Engineer: What does the starting design look like, and how does it sit on the target?

The target, a metal-binding protein from Methanobrevibacter: MDNIDKVWDKLLKITNNLENMEAKIINIGTVETGMWTLLKCKYGCSNYGKSLGCPPYTPTADEMEKVLRCYDVGILLRTKDDMGTINKVVVDLEYFALDIEFFKAFALGAGRCKICERCNLSQCIHPKLHRPSMEACGIDVQTTAKNNGYNQMIGVENGEKFYYDYGLLLID

The starting binder, an 84-residue minibinder: GPSRYEMFRDASRAGYPFGKALRALRREGDLERALRLLEKAWRIWVEAAEKYDTDDEDFREYVDLVEENIRSAFRELRERARQQ

A model of the two together, with the target as the first chain:
């Protein structure tokens, strides 16, 4: 049994067999970055500069591209409008992957960090739990999702629209 | 019938050797390793595609996407081999 299958089995265990989540093993070459994502953060988000999980404290898109070149494989996760579950699951998977010797494993979540009421910008006091989001690191989440067969960014349930939230575990 | 997570697990498992194959092909220039890894990815895809008889359109589209990606990589491998 390949170690990637063990990570997948862990995912099934902590998500009750993906009951409310979708996931795929992906090649990292499908993950797209774009410097344009910075504009959305600077001018479209009230948390710019207020959290170590947001720009300017996170990698730029160009820096993230270099980081992504160190990986070949990951797990892309999505759920209906549930950033908290994405963030918990992807961090739990990171620690499991590290335990089975995926030494570079690293989690990217969704949305802003909500661990502290106010972020200590001098030093994170929860470095083992805090992980930046994909978009905060310059990842083009929409294109990345489409490259992996997630063609719809907005779903409809009972006549109401919702947005998918995405996480990414970088594995090996 | 099989659960949705089983279908997507089986099909997406091709992604692991495929990712390694792309590194071998595009970064390392190791065509023999790339071929072995692409063949492994292909076997995983074939097994998943043949195992499930389903009306799930998302799964069928994904299986087609994986096939196209693997075939494209085989074409790239053959082209690079001819330049030797």
């Amino acid at each position: 049994m390949d170690n990637i299958d063990k990570v997948w089995d862990k995912l099934l265990k902590i998500t009750n067999n993906l009951e409310n989540m979708e996931a795929k093993i992906i090649n990292i070459g499908t993950v797209e970055t774009g410097m344009w994502t910075l504009l959305k953060c600077k001018y479209g988000c009230s948390n710019y500069g207020k959290s170590l999980g947001c720009p300017p404290y996170t990698p730029t898109a160009d820096e993230m591209e270099k980081v992504l070149r160190c990986y070949d494989v990951g797990i892309l996760l999505r759920t209906k409008d549930d950033m908290g579950t994405i963030n918990k699951v992807v961090v739990d998977l990171e620690y499991f992957a590290l335990d089975i010797e995926f030494f570079k494993a690293f989690a990217l979540g969704a949305g802003r960090c909500k661990i502290c009421e106010r972020c200590n910008l001098s030093q994170c006091i929860h470095p083992k739990l805090h992980r930046p989001s994909m978009e905060a690191c310059g990842i083009d989440v929409q294109t990345t999702a489409k490259n992996n067969g997630y063609n719809q960014m907005i779903g409809v349930e009972n006549g109401e629209k919702f947005y998918y939230d995405y996480g990414l575990l970088l594995i090996d | 019938g099989p659960s949705r997570y089983e279908m997507f697990r089986d099909a997406s498992r091709a992604g692991y050797p495929f990712g390694k194959a792309l590194r071998a092909l595009r970064r390392e220039g190791d065509l023999e390793r790339a071929l072995r890894l692409l063949e492994k990815a292909w076997r995983i895809w074939v097994e998943a595609a043949e195992k499930y008889d389903t009306d799930d359109e998302d799964f069928r589209e994904y299986v087609d996407l994986v096939e196209e990606n693997i075939r494209s990589a085989f074409r790239e491998l053959r082209e690079r081999a001819r330049q030797q």

Analyst: The binder's first helix supplies most of the interface. Its middle lies against the target strand carrying Lys24, Ile25 and Asn27, and its far end brings Lys20 and Arg23 to the target's Asp72. From the third helix, Tyr62 and Leu65 reach the target's Lys24 and Asn148, respectively. Every structure and binding effect here is computed rather than measured.

Engineer: Does F8T impair predicted binding?

Analyst: Yes, severely. The binder's Phe8 rests against the target's Lys24, and with threonine the mutant has no reliable docked position. A broad ring can cover the hydrocarbon part of a lysine, which a short, polar side chain probably cannot.

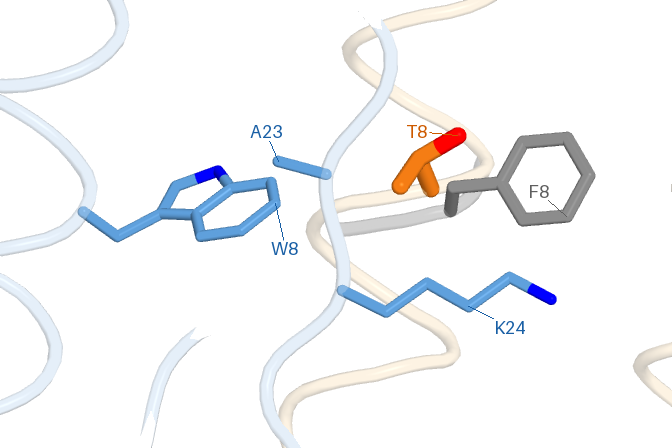
F8T near the target's Trp8, Ala23 and Lys24, with the old side chain gray, the new one orange and target residues blue. Here and below, any dashes link polar atoms that lie close in one sampled model; the text counts only contacts that most of the models share.

Engineer: Does F8L make the binder stickier in the predictions?

Analyst: No, it is predicted to be much less sticky. Again, no dependable arrangement emerges. Leucine is hydrophobic and suits a helix, so the contact with the target's Lys24 seems to need more than that, perhaps the ring's size or flat face.

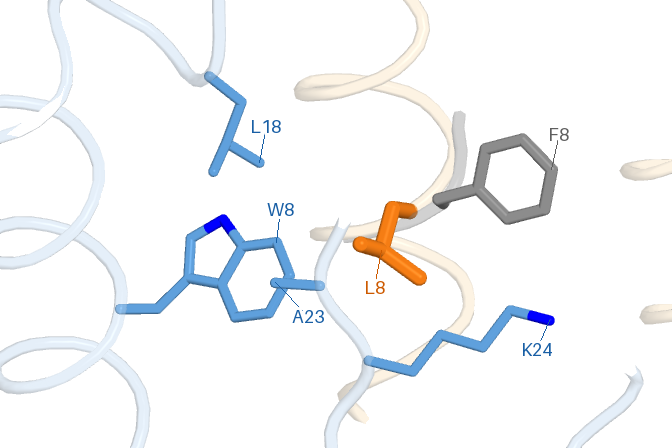
F8L overlaid on the earlier design's pose, near the target's Trp8, Leu18, Ala23 and Lys24.

Engineer: I only want mutants with better predicted binding. Does K20H qualify?

Analyst: It doesn't; predicted binding drops sharply. The binder's Lys20 forms salt bridges with the target's Asp72 and Asp172, whereas the mutant's placement is uncertain. Histidine is shorter and mostly uncharged at neutral pH, so it is probably a poor partner for these acids.

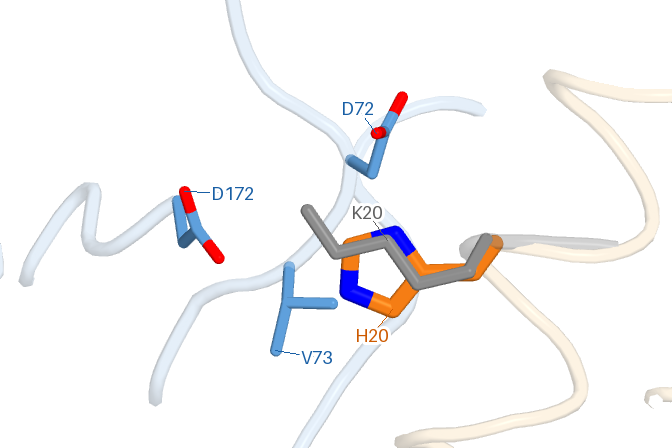
K20H overlaid on the earlier design's pose, near the target's Asp72, Val73 and Asp172.

Engineer: How would you tag K20R: better, worse or tie?

Analyst: Worse, by a wide predicted margin. Arginine keeps the positive charge, yet this mutant cannot be placed with confidence either. Lysine's compact tip may fit by the target's Asp72 and Asp172 in a way that a broad guanidinium group does not.

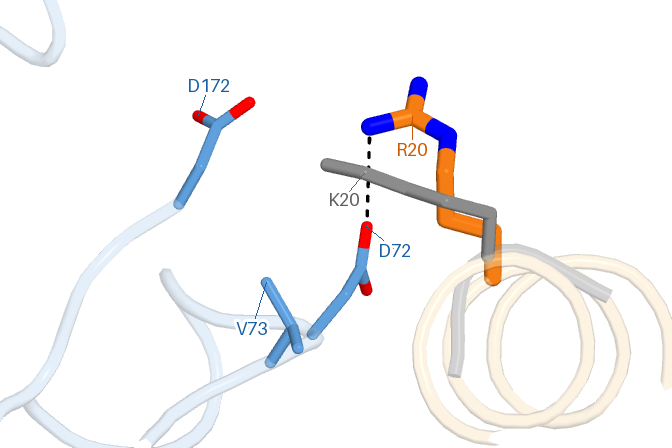
K20R beside the target's Asp72, Val73 and Asp172.

Engineer: If the binder carries R23K, is binding expected to get stronger?

Analyst: No, it is expected to weaken greatly. The binder's Arg23 packs against the target's Asp72, forms a salt bridge with it and hydrogen-bonds to the backbone of the target's Arg69. Lysine yields no convincing complex, possibly because it lacks the reach and spread of hydrogen-bond donors to serve both partners.

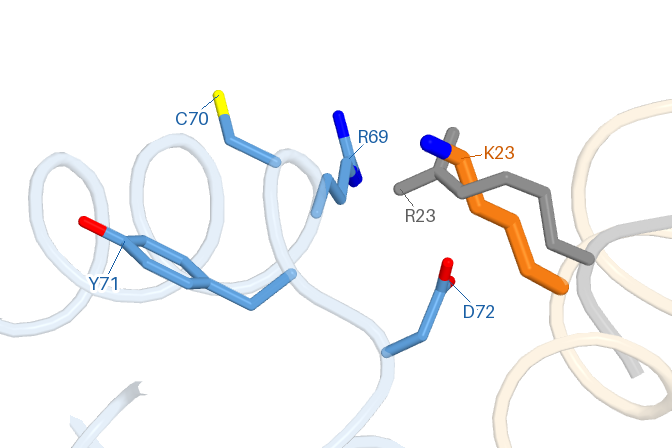
R23K beside the target's Arg69, Cys70, Tyr71 and Asp72.

Engineer: If S12G is the only difference from the parent sequence, does predicted binding stay the same?

Analyst: No, it falls steeply. The binder's Ser12 nestles against the target's Lys24 and Ile25 and hydrogen-bonds to the Ile25 backbone. With glycine, the docking is unresolved. Losing the side chain and loosening the helix could both contribute. The starting design remains the parent sequence.

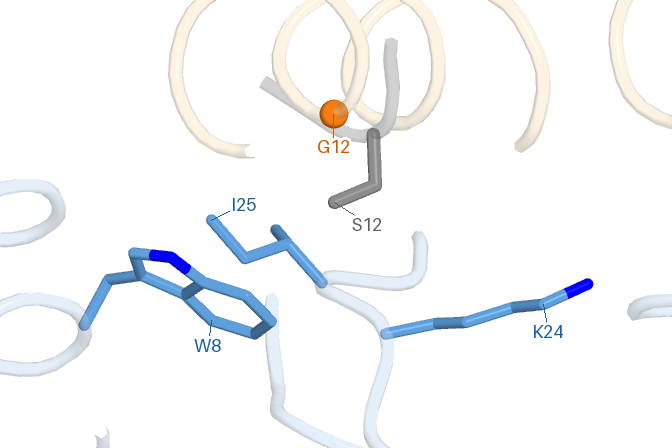
S12G beside the target's Trp8, Lys24 and Ile25.

Engineer: Does R9Y impair predicted binding?

Analyst: No, it greatly improves predicted binding. The binder's Arg9 forms salt bridges with the target's Asp5 and Asp9 and leans on its Trp8. Tyrosine gives up the bridges but hydrogen-bonds to Asp5 and packs against both Trp8 and Ile25. A ring with a polar tip plausibly suits this hydrophobic patch with an acidic rim. Although the binder's Tyr16 loses its hydrogen bond to the target's Asp172, this mutant becomes the parent sequence.

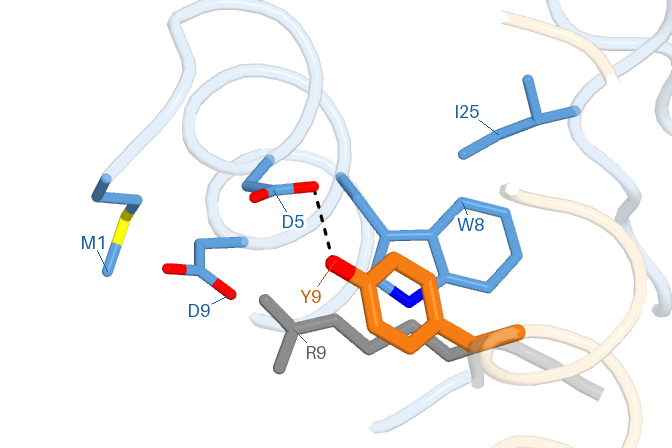
R9Y among the target's Met1, Asp5, Trp8, Asp9 and Ile25.

Engineer: Is G15Q expected to make the binder stickier?

Analyst: Yes, stickier in the prediction. The binder's Gly15, in the first helix, only grazes the target. Glutamine packs against the target's Ile25 and Ile26 and hydrogen-bonds to its Asn27. It appears to fill unused space along the strand and may also steady the helix. G15Q joins R9Y in the parent sequence.

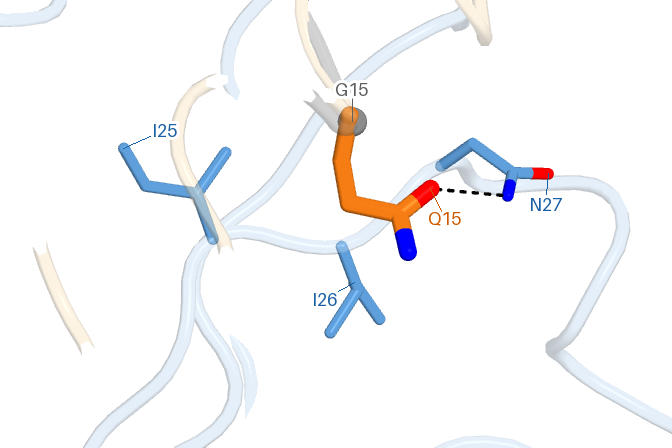
G15Q beside the target's Ile25, Ile26 and Asn27.

Engineer: Does N69Q qualify as an improvement?

Analyst: It qualifies; predicted binding goes up. The binder's Asn69, in the third helix, has no consistent target contact, and the longer glutamine merely brushes the target's Asn27, Thr30 and Asn147. Those touches explain little. Elsewhere, the binder's Arg13 gains a salt bridge to the target's Asp2 and packs against its Ile4 and Asp5, so the benefit may come from a subtle change in seating. N69Q is carried forward too.

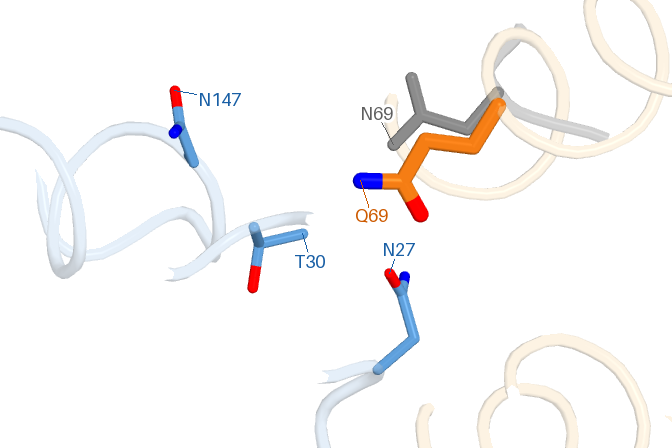
N69Q near the target's Asn27, Thr30 and Asn147.

Engineer: Which tag does L65V get: better, worse or tie?

Analyst: Worse, as predicted against the updated parent sequence. The binder's Leu65 lies against the target's Asn148, while valine just skims the neighboring Asn147, probably because it is too short. The binder's Gln69 gains a hydrogen bond to the Asn147 backbone, but its Arg13 loses the contacts that arrived with N69Q.

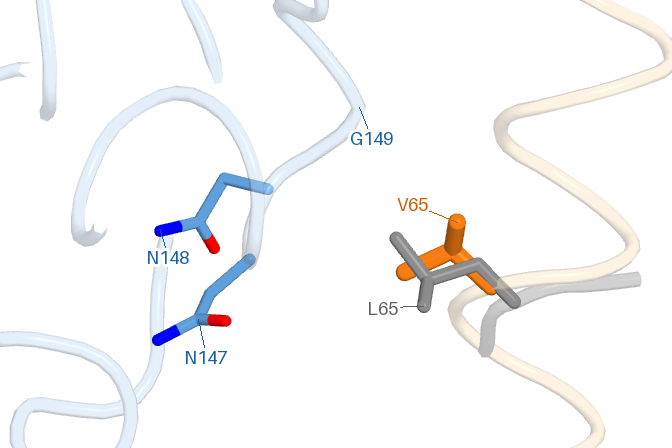
L65V near the target's Asn147, Asn148 and Gly149.

Engineer: With Y62W, would predicted binding get stronger?

Analyst: No, it would weaken instead. In the parent sequence, the binder's Tyr62 contacts the target's Lys24 and Asn148, and tryptophan does likewise. The binder's Tyr9, Gln15 and Tyr16 gain contacts with the target's Asp5, Asn27 backbone and Asp172, respectively, but its Arg13 again loses the Asp2 bridge and the packing against Ile4 and Asp5. The larger ring may shift the binder, though the contacts do not clearly explain the decline.

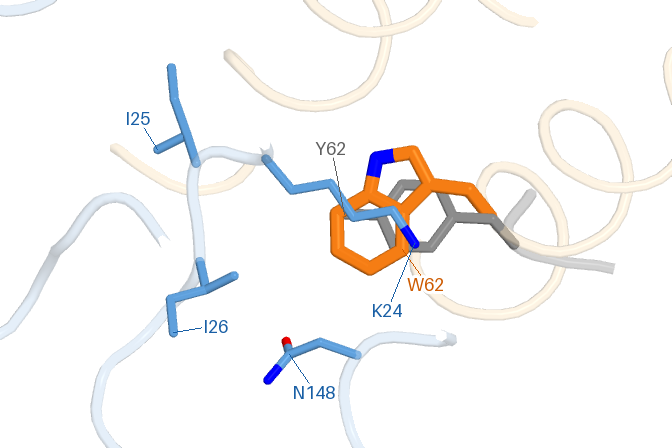
Y62W beside the target's Lys24, Ile25, Ile26 and Asn148.

Engineer: If Y5N is the only change to the parent sequence, does predicted binding remain the same?

Analyst: Yes, it remains about the same. The binder's Tyr5, early in the first helix, lies against the target's Leu12, Asn17 and Leu18. Asparagine keeps the Leu18 contact and hydrogen-bonds to the Asn17 backbone, which may offset the lost packing. With no clear gain, the parent sequence keeps tyrosine.

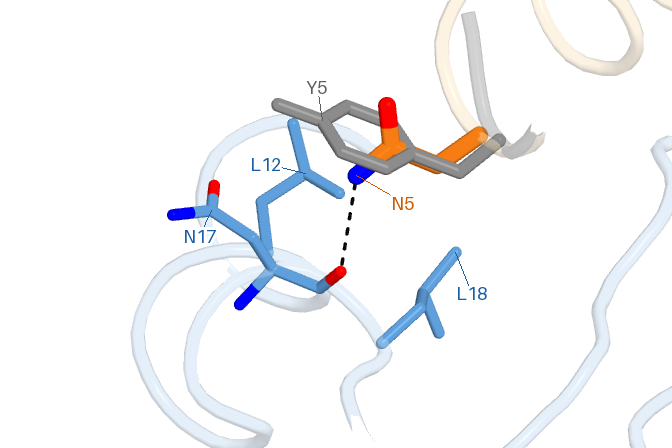
Y5N beside the target's Leu12, Asn17 and Leu18.

Engineer: Is R23Y predicted to impair binding?

Analyst: Yes, predicted binding is heavily impaired. Tyrosine makes only glancing contact with the target's Asp72, losing arginine's salt bridge and its hydrogen bond to the target's Arg69 backbone. The binder's Arg13 also sheds its added contacts. Taken with R23K, this suggests the site needs arginine's charge and geometry together.

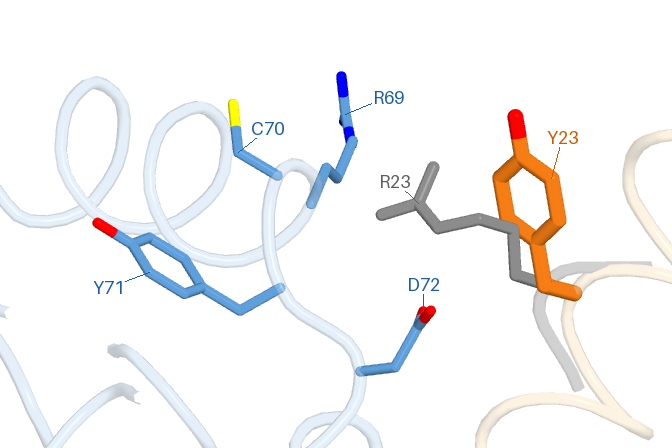
R23Y beside the target's Arg69, Cys70, Tyr71 and Asp72.

Engineer: Does L65F make the binder stickier in the model?

Analyst: No, the modelled binder is far less sticky. Phenylalanine settles against the target's Asn147 instead of Asn148. The binder's Tyr16 and Lys40 regain their links to the target's Asp172 and Asp2, respectively, while its Arg13 loses the same contacts as before. Since smaller valine and larger phenylalanine both give up Asn148, leucine's particular shape seems to matter.

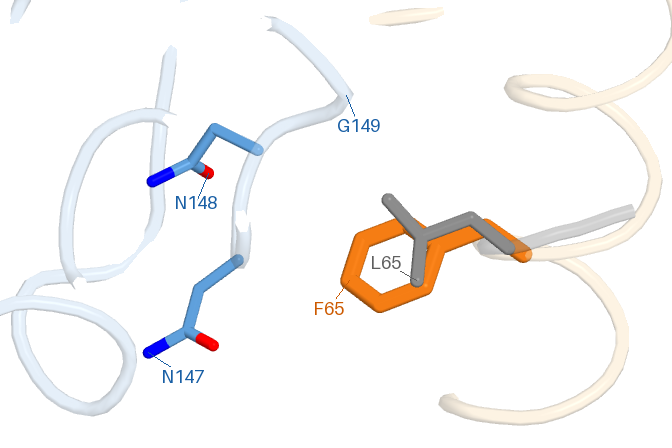
L65F near the target's Asn147, Asn148 and Gly149.

Engineer: Does R13M meet the requirement of better predicted binding?

Analyst: It doesn't; predicted binding goes down. The binder's Arg13, midway along the first helix, forms salt bridges with the target's Asp2 and Asp5 and packs against its Ile4, Asp5 and Ile25. Methionine retains only the isoleucine contacts. It can mimic arginine's long stem, so the missing charge is the likely cost.

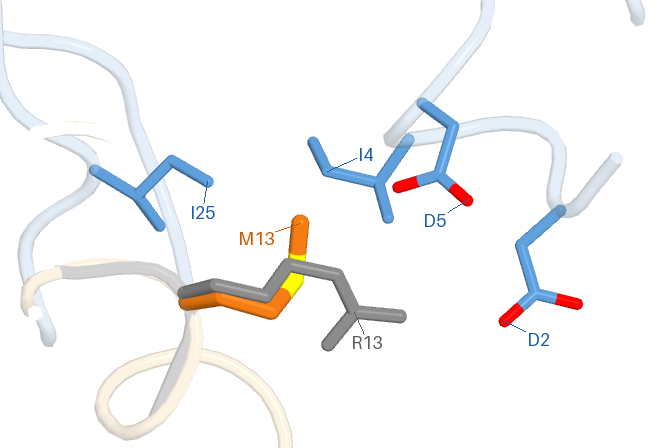
R13M beside the target's Asp2, Ile4, Asp5 and Ile25.

Engineer: Which design comes out best overall?

Analyst: The one carrying R9Y, G15Q and N69Q. It is predicted to bind far better than the starting design, and its interface is modelled with confidence.

Its sequence is: GPSRYEMFYDASRAQYPFGKALRALRREGDLERALRLLEKAWRIWVEAAEKYDTDDEDFREYVDLVEEQIRSAFRELRERARQQ

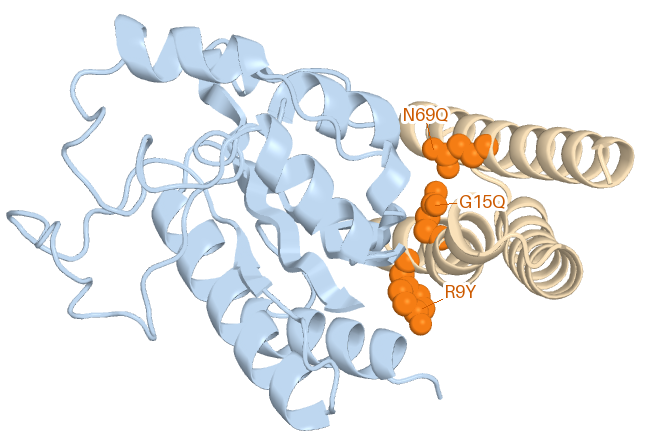
The whole final complex, with the target pale blue, the binder pale orange and side chains that differ from the start as orange spheres.

Engineer: What does this target want from a binder?

Analyst: The predictions favor a first helix closely fitted to the target's strand around Ile25. On the binder, that means phenylalanine at 8 against the target's Lys24, serine at 12 to bond to its Ile25 backbone, tyrosine at 9 to cover its Trp8 and Ile25, and glutamine at 15 to reach its Asn27.

They also favor specific positive side chains facing the target's acids: the binder's Arg13 for Asp2 and Asp5, its Lys20 for Asp72 and Asp172, and its Arg23 for Asp72 and the backbone of the target's Arg69. In the binder's third helix, they prefer Tyr62 and Leu65 against the target's Asn148, along with Gln69, whose benefit may be indirect. Binder position 5 tolerates either tyrosine or asparagine.

The changes to avoid, on these predictions, are shrinking the binder's side chains at 8 or 12, removing the charge at 13, 20 or 23, enlarging the ring at 62 and resizing the leucine at 65. Even exchanging lysine and arginine at 20 or 23 carries a large predicted cost, so a matching charge needs a matching shape.